Side-chain swaps in an antibody Fv directed at an Alicyclobacillus DUF6504 protein

A site built largely from β-strands poses a twofold chemical problem. Its exposed backbone groups need precisely placed hydrogen-bond partners, while its side chains, here a mixture of hydrophobic, polar and charged, each need suitable neighbours. The target is a DUF6504 domain-containing protein from Alicyclobacillus, and the sequence used may represent just one domain.

Target sequence: MTRLVHRPIIVTETMPDTGAPAVFIDRGHKHVVKTVLDRWIESGKWWEGERYRTVYRVMTDTLAIYELELQGGKWTLYRVYD

Starting antibody Fv: VH: QVQLVQSGAEVKKPGASVKVSCKASGYTFTSFAISWVRQAPGQGLEWMGVIGSGGTTEYAQKLQGRVTMTTDTSTSTAYMELRSLRSDDTAVYYCARFSLKSMDVWGQGTTVTVSS VL: DIQMTQSPSSLSASVGDRVTITCRASEDVGISVSWYQQKPGKAPKLLIYAADKLQTGVPSRFSGSGSGTDFTLTISSLQPEDFATYYCQQDYRGVTFGQGTKLEIK

This is the structural model for those sequences.
């Protein structure tokens, strides 16, 4: 089961070779990424000036799965897998 | 040779604002967050907040509404501005790189004195 | 807010002594605890992160242990350069420092 969240997060560390999130804070809680499961690019609403989004599906050290989205330099928690 | 170098000491009157800079070198600035910590004379460490690689912030509840943290990625510099200063804001202000390894690199500190 | 309570607040010890400083979190913080050393007029220096992991360049006489709510920093054989103030810190939710432990020469 998944939930769309669309919540800003604080990425405190990225992986140097890929730029993928390594550590992020969501609602004050620190999450450590263990595995990047997938990465893809989604088109934005280009007619409104929206930039493309890079989406990372990650698994944390607690085995939780999240989709983290980067758009225009800003990170959001896009989807939670629960 | 990871290094954080902070701006010089400040003396302010109550009600003023102060903006402290923290210039990073020796690492990829956008890959790590910057945290700010202060220490009043003779007191312990107090966390102020953090700014992430995308510019998203979280502030300590006590300071919410009075503090603003920003970065300039073109100069690898973080900034902390504290407004409506009071005498109990007199402290040494530190920036620190915030990573998986907690706060692993610290600036030298900036003394801010608020005289009533 | 998660509170971090250190014990003792101050401690006198001799070179060569084994020193133990404790820190208790007001709620379960897992292993998200670090320890810092601070000498007068200097910035804090990271010693231990993730409860028990030694930071690069820190002497092996320093060690950390604990999980959940109870954490310990141990110095196995105290050296003259170890007289300082020590802080624990959690970063599980927000960031909170303990009040500090001043370690003085006896």
């Amino acid at each position: 089961m998944t939930r769309l969240v669309h919540r800003p997060i604080i990425v405190t560390e990225t992986m140097p070779d890929t730029g993928a999130p390594a550590v992020f804070i969501d609602r004050g809680h620190k999450h450590v990424v263990k595995t990047v499961l997938d990465r893809w690019i989604e088109s934005g609403k280009w007619w409104e000036g929206e930039r493309y989004r890079t989406v990372y599906r990650v698994m944390t050290d607690t085995l939780a799965i999240y989709e983290l989205e980067l758009q225009g330099g800003k990170w959001t928690l896009y989807r939670v897998y629960d | 040779q990871v290094q954080l170098v902070q701006s010089g000491a400040e003396v302010k009157k109550p009600g003023a604002s102060v903006k402290v800079s923290c210039k990073a070198s020796g690492y990829t600035f956008t890959s790590f967050a910057i945290s700010w910590v202060r220490q009043a004379p003779g007191q312990g460490l107090e966390w102020m907040g953090v700014i992430g690689s995308g510019g998203t912030t979280e502030y300590a509840q006590k300071l919410q509404g009075r503090v603003t943290m920003t970065t300039d990625t073109s100069t690898s510099t973080a900034y902390m501005e504290l407004r409506s200063l009071r005498s109990d804001d007199t402290a040494v202000y530190y920036c620190a790189r915030f990573s998986l390894k907690s706060m692993d690199v610290w600036g030298q500190g900036t003394t801010v004195t608020v005289s009533s | 807010d998660i509170q971090m309570t250190q014990s003792p607040s101050s401690l006198s010890a001799s070179v060569g002594d084994r020193v133990t400083i404790t820190c208790r979190a007001s709620e379960d913080v897992g292993i998200s605890v670090s320890w810092y050393q601070q000498k007068p007029g200097k910035a804090p220096k990271l010693l231990i992160y993730a409860a028990d992991k030694l930071q690069t360049g820190v002497p092996s006489r320093f060690s950390g242990s604990g999980s959940g709510t109870d954490f310990t920093l141990t110095i196995s054989s105290l050296q003259p350069e170890d007289f300082a103030t020590y802080y624990c810190q959690q970063d599980y939710r927000g960031v909170t420092f303990g009040q500090g432990t001043k370690l003085e020469i006896k």

Residues are numbered sequentially along each chain. Every structure and every effect on binding described here comes from computation rather than measurement.

In the starting model, heavy-chain loops run along target residues Ile9 to Thr14 and also reach Val23, Val32 and Lys74. The light-chain CDR-L3 loop meets target Gly28, His29 and Lys30. Each trial makes one swap in the baseline, meaning the best design so far.

Trial 1. Heavy-chain Glu58Gln replaces a CDR-H2 carboxylate that lies at the edge of contact with target Ile10, Ile25 and Gly28. Computed binding goes down sharply, and the swap is discarded. The variant yields no reliable model of the complex. Glutamine is nearly the same size as glutamate, so the charge or hydrogen-bonding pattern may matter, although the faint original contacts do not explain so large an effect.

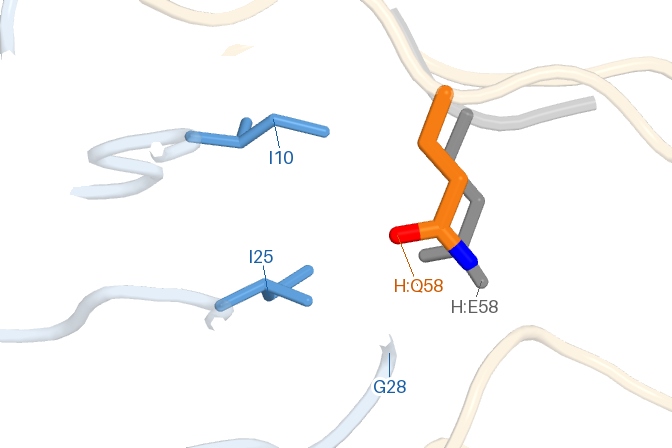
Heavy-chain Glu58Gln near target Ile10, Ile25 and Gly28, with the old side chain gray, the new one orange and target residues blue, as in all the close-ups. The close-ups each come from a single predicted structure, whose polar contacts are dashed; the discussion ignores those that don't recur across predictions.

Trial 2. Heavy-chain Ser99Arg puts a long cation into CDR-H3, where serine only grazes target Glu13. The swap is predicted to be severely damaging, and serine stays. No trustworthy binding arrangement emerges. Although arginine could in principle pair with the glutamate, it probably lacks room between heavy-chain Phe98 and Leu100, both of which rest against the target.

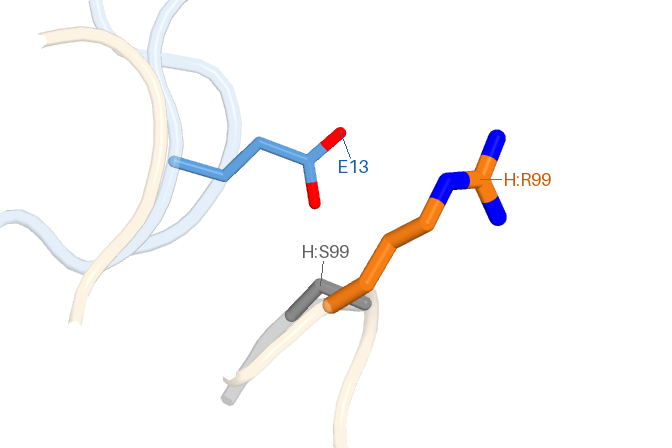
Heavy-chain Ser99Arg beside target Glu13.

Trial 3. Heavy-chain Gly52Asp adds a side chain to a CDR-H2 position in slight contact with target Ile10 and Val11. Predicted binding is improved, and this variant becomes the baseline. Asp52 packs against Ile10 and hydrogen-bonds to the backbone of Val11, while heavy-chain Ser53 gives up its own backbone bond to Val11. The exchange probably pays because one short side chain supplies both packing and a partner for the strand edge.

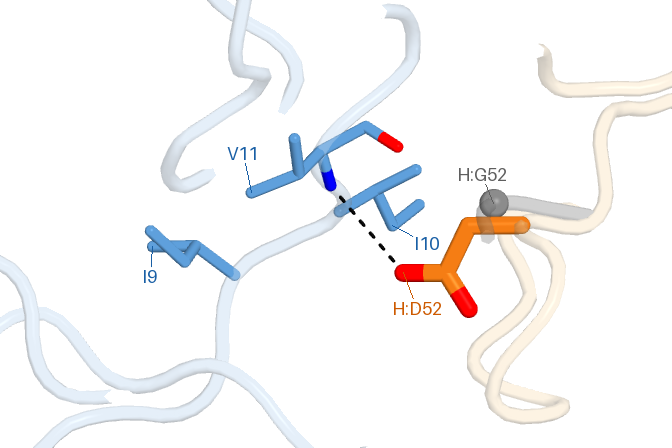
Heavy-chain Gly52Asp with target Ile9, Ile10 and Val11.

Trial 4. Light-chain Arg93Ile changes a CDR-L3 residue that lies against target His29. The variant outperforms the baseline in silico, so Ile93 is carried forward alongside heavy-chain Asp52. Isoleucine keeps the His29 contact, and light-chain Ser32 gains a hydrogen bond to target Lys30. A compact hydrophobic group may cover the histidine ring with less loss of flexibility, and removing a positive charge near the lysine may also help.

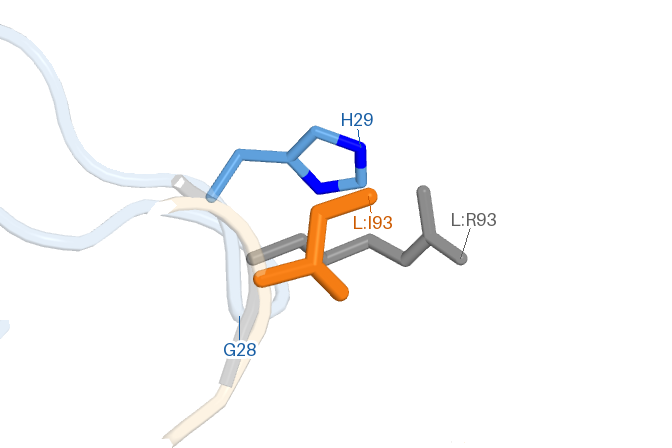
Light-chain Arg93Ile with target Gly28 and His29.

Trial 5. Heavy-chain Ser53Ile alters a CDR-H2 residue that now has no consistent contact with the target. Predicted binding is greatly reduced, and the baseline stands. The complex can no longer be modelled with confidence, and no lost side-chain contact accounts for this. A bulky, β-branched residue may distort the turn that positions heavy-chain Asp52 and Gly54.

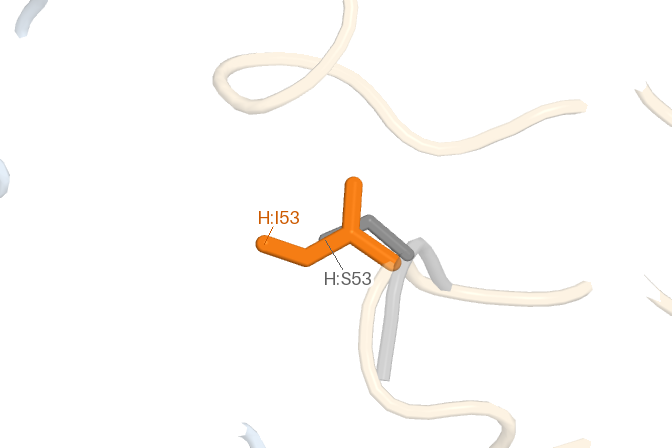
Heavy-chain Ser53Ile, with no target residue near enough to be drawn.

Trial 6. Light-chain Asp91Ile replaces the CDR-L3 aspartate that packs against target Lys30 and forms a salt bridge with it. Computed binding falls steeply, so the aspartate is retained. The variant has no dependable placement on the target. Isoleucine offers nothing to the lysine's ammonium group, which suggests that the charge pair is an important anchor.

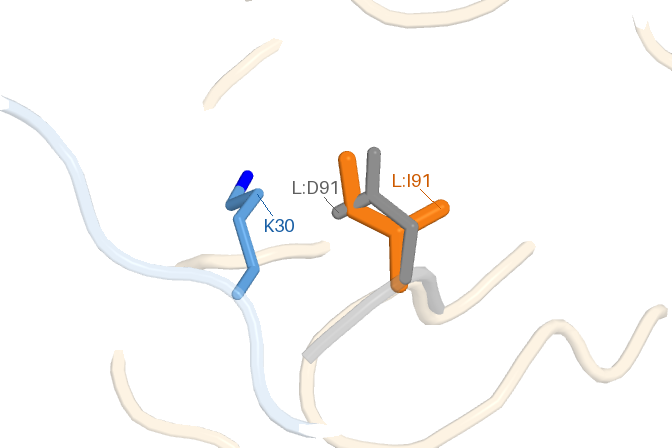
Light-chain Asp91Ile beside target Lys30, with the variant laid onto the baseline's pose.

Trial 7. Heavy-chain Gly55Arg introduces a positive side chain in CDR-H2, where glycine just brushes target Lys74. The variant underperforms in silico and is set aside. Arg55 remains on the fringe of Lys74, and across the interface the bond from light-chain Ser32 to target Lys30 disappears. The loop may depend on glycine's backbone freedom, though the local contacts do not explain the distant loss.

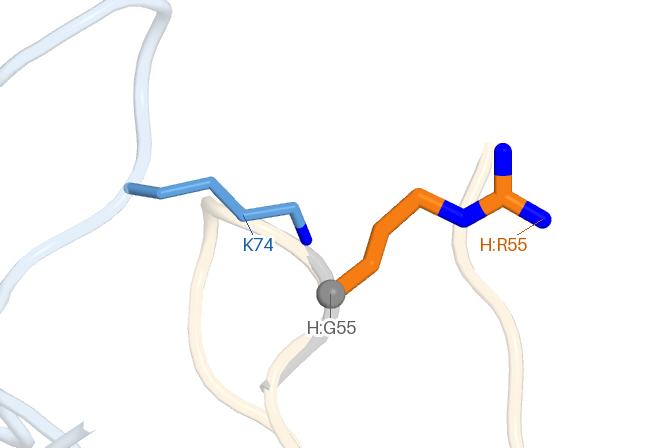
Heavy-chain Gly55Arg near target Lys74.

Trial 8. Heavy-chain Ser99Gly removes the CDR-H3 side chain that sits marginally against target Glu13. Computed binding goes up by a large margin, and Gly99 joins the baseline. Glycine makes only light contact with target Thr12 and Glu13, so no strong new interaction explains the gain. Taken with the arginine result, it suggests that space or backbone freedom matters here, perhaps letting heavy-chain Phe98 and Leu100 settle more comfortably.

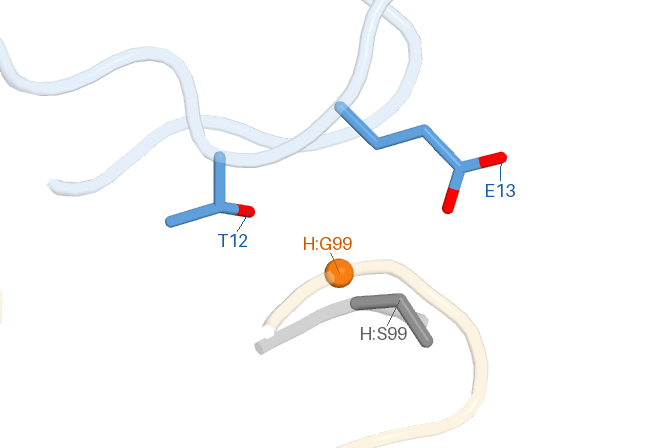
Heavy-chain Ser99Gly with target Thr12 and Glu13.

Trial 9. Heavy-chain Gly55Asp places a negative charge at the CDR-H2 position that skirts target Lys74. Predicted binding is reduced, and glycine is kept. Asp55 forms no salt bridge with the lysine, and the bond between light-chain Ser32 and target Lys30 is again lost. Since both charges are unfavorable, a preference for glycine in the turn is a likelier explanation than simple electrostatics.

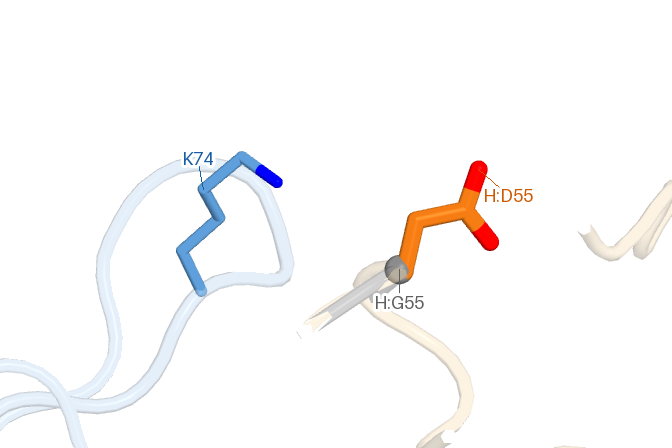
Heavy-chain Gly55Asp near target Lys74.

Trial 10. Heavy-chain Thr57Glu changes a CDR-H2 residue that has only glancing contact with target Ile10. Predicted binding is essentially unchanged, and the baseline keeps threonine. Glutamate approaches Ile10 just as loosely. The side chain probably faces solvent, where a charge costs little and contributes little.

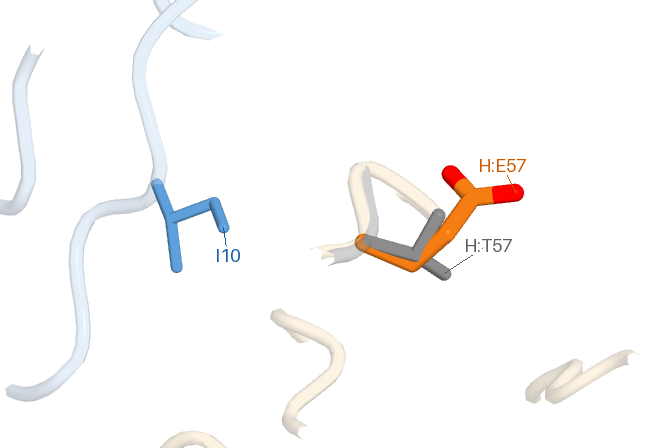
Heavy-chain Thr57Glu near target Ile10.

Trial 11. Light-chain Asp91Arg reverses the charge of the residue that forms the salt bridge with target Lys30. This is predicted to be highly damaging, and Asp91 remains. As with isoleucine, no credible complex is obtained. Both replacements remove the lysine's counter-charge, the likely common cause, and arginine may add repulsion and crowding.

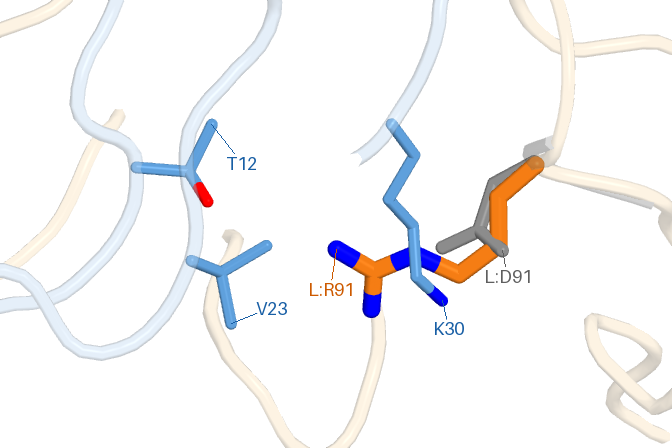
Light-chain Asp91Arg with target Thr12, Val23 and Lys30, the variant being laid onto the baseline's pose.

Trial 12. Heavy-chain Ala33Leu enlarges a CDR-H1 residue that packs against target Thr12 and shares a backbone hydrogen bond with it. The variant badly underperforms in silico and is dropped. Its position on the target becomes uncertain. Backbone pairing holds the two chains close together, so a space that suits a methyl group probably cannot accommodate leucine.

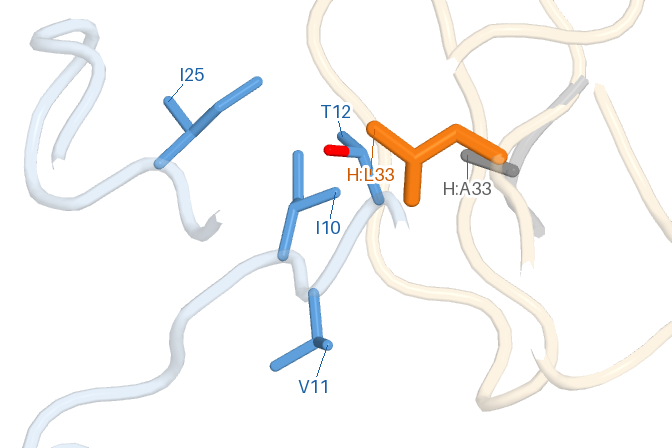
Heavy-chain Ala33Leu, laid onto the baseline's pose, with target Ile10, Val11, Thr12 and Ile25.

Trial 13. Heavy-chain Thr30Ser trims a methyl group from a CDR-H1 residue at the margin of target Thr14. The swap is predicted to be tolerated, with no clear gain, and is not adopted. Serine keeps the same tenuous contact. The methyl group appears dispensable, since the hydrogen bonds to Thr14 come from neighbouring heavy-chain Ser31.

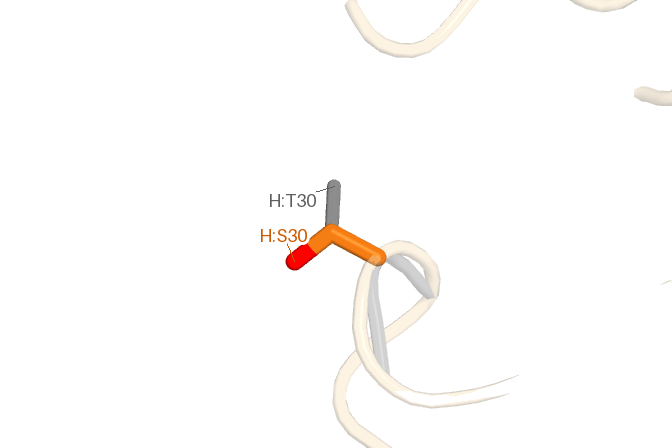
Heavy-chain Thr30Ser, with no target residue close enough to be shown.

Trial 14. Light-chain Tyr92Asn replaces a CDR-L3 residue that packs against target His29 and makes a backbone hydrogen bond with target Lys30. Computed binding stays about level, and tyrosine is retained. Asparagine loses the packing but preserves the backbone bond. The main chain therefore seems to matter more than the ring, perhaps because light-chain Ile93 also covers His29.

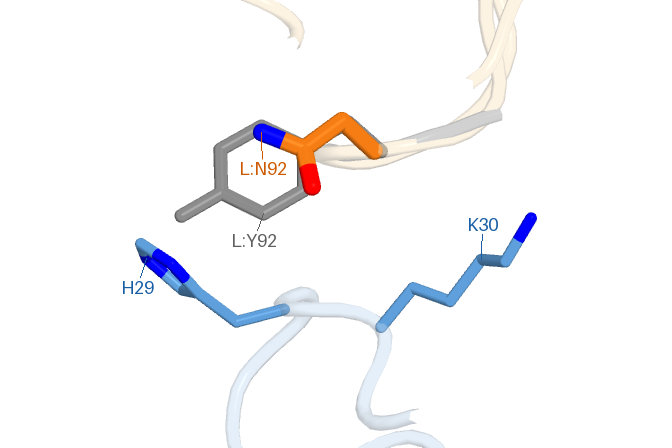
Light-chain Tyr92Asn with target His29 and Lys30.

Trial 15. Heavy-chain Thr57Phe puts an aromatic ring at the CDR-H2 position bordering target Ile10. Predicted binding is much the same, so the baseline is unaltered. Phenylalanine scarcely reaches the isoleucine. Similar results with hydroxyl, acidic and aromatic side chains suggest that this position points away from the interface.

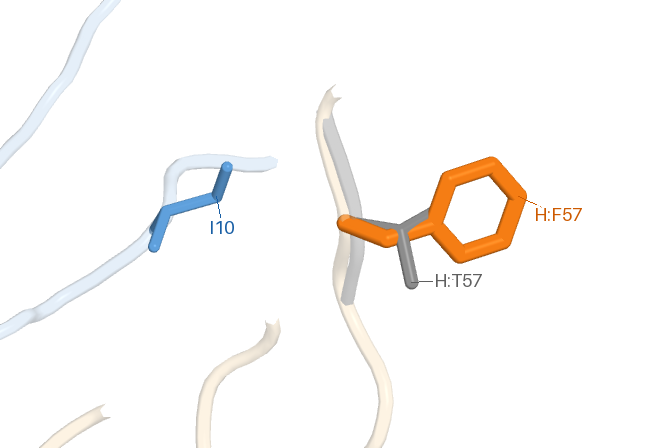
Heavy-chain Thr57Phe near target Ile10.

Trial 16. Heavy-chain Asp52Phe replaces the CDR-H2 aspartate that packs against target Ile10 and bonds to the backbone of Val11. Computed binding goes down drastically, and aspartate stays. No convincing complex is predicted. Despite its hydrophobic surroundings, phenylalanine cannot supply the side-chain hydrogen bond and is probably too large for a position where glycine and aspartate both fit.

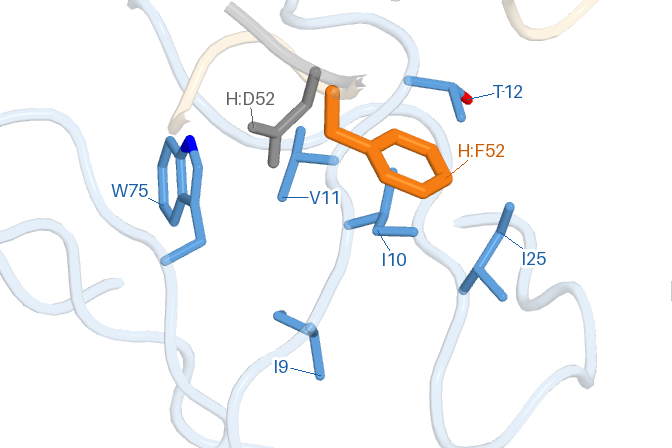
Heavy-chain Asp52Phe, laid onto the baseline's pose, with target Ile9, Ile10, Val11, Thr12, Ile25 and Trp75.

The best design overall carries heavy-chain Gly52Asp + heavy-chain Ser99Gly + light-chain Arg93Ile. Its predicted binding is greatly improved over the starting Fv, and its interface is modelled with confidence.

Final antibody Fv: VH: QVQLVQSGAEVKKPGASVKVSCKASGYTFTSFAISWVRQAPGQGLEWMGVIDSGGTTEYAQKLQGRVTMTTDTSTSTAYMELRSLRSDDTAVYYCARFGLKSMDVWGQGTTVTVSS VL: DIQMTQSPSSLSASVGDRVTITCRASEDVGISVSWYQQKPGKAPKLLIYAADKLQTGVPSRFSGSGSGTDFTLTISSLQPEDFATYYCQQDYIGVTFGQGTKLEIK

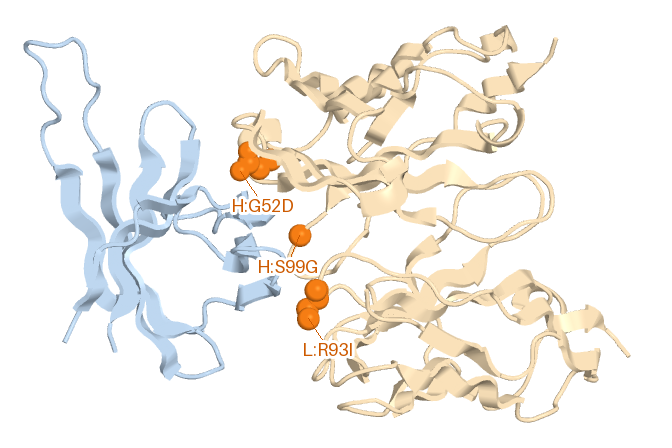
The whole final complex, with the target pale blue, the binder pale orange and the side chains that differ from the start shown as orange spheres.

Against this target, the predictions favor close backbone pairing supported by compact side chains. Along target Ile10 to Thr14, that means a small heavy-chain Ala33 facing Thr12 and a short hydrogen-bond acceptor, heavy-chain Asp52, facing Val11. Heavy-chain Ser31 bonds to target Thr14, Phe32 and Phe98 pack against target Glu13 and Thr12 respectively, and Leu100 covers target Val23 and Val32, although these residues were not varied. Around target Gly28 to Lys30, the preferred light-chain arrangement is an acidic Asp91 for the lysine, a hydrophobic Ile93 against the histidine, and backbone bonds from positions 92 and 94.

The predictions also favor glycine at heavy-chain positions 55 and 99, and keeping heavy-chain Ser53 and Glu58 despite their minimal contacts. Heavy-chain positions 30 and 57 and the side chain of light-chain position 92 accept the alternatives tried. The changes to avoid are bulk at heavy-chain positions 33, 52, 53 and 99, loss of the negative charge at light-chain position 91, and charges added merely because an opposite charge lies nearby.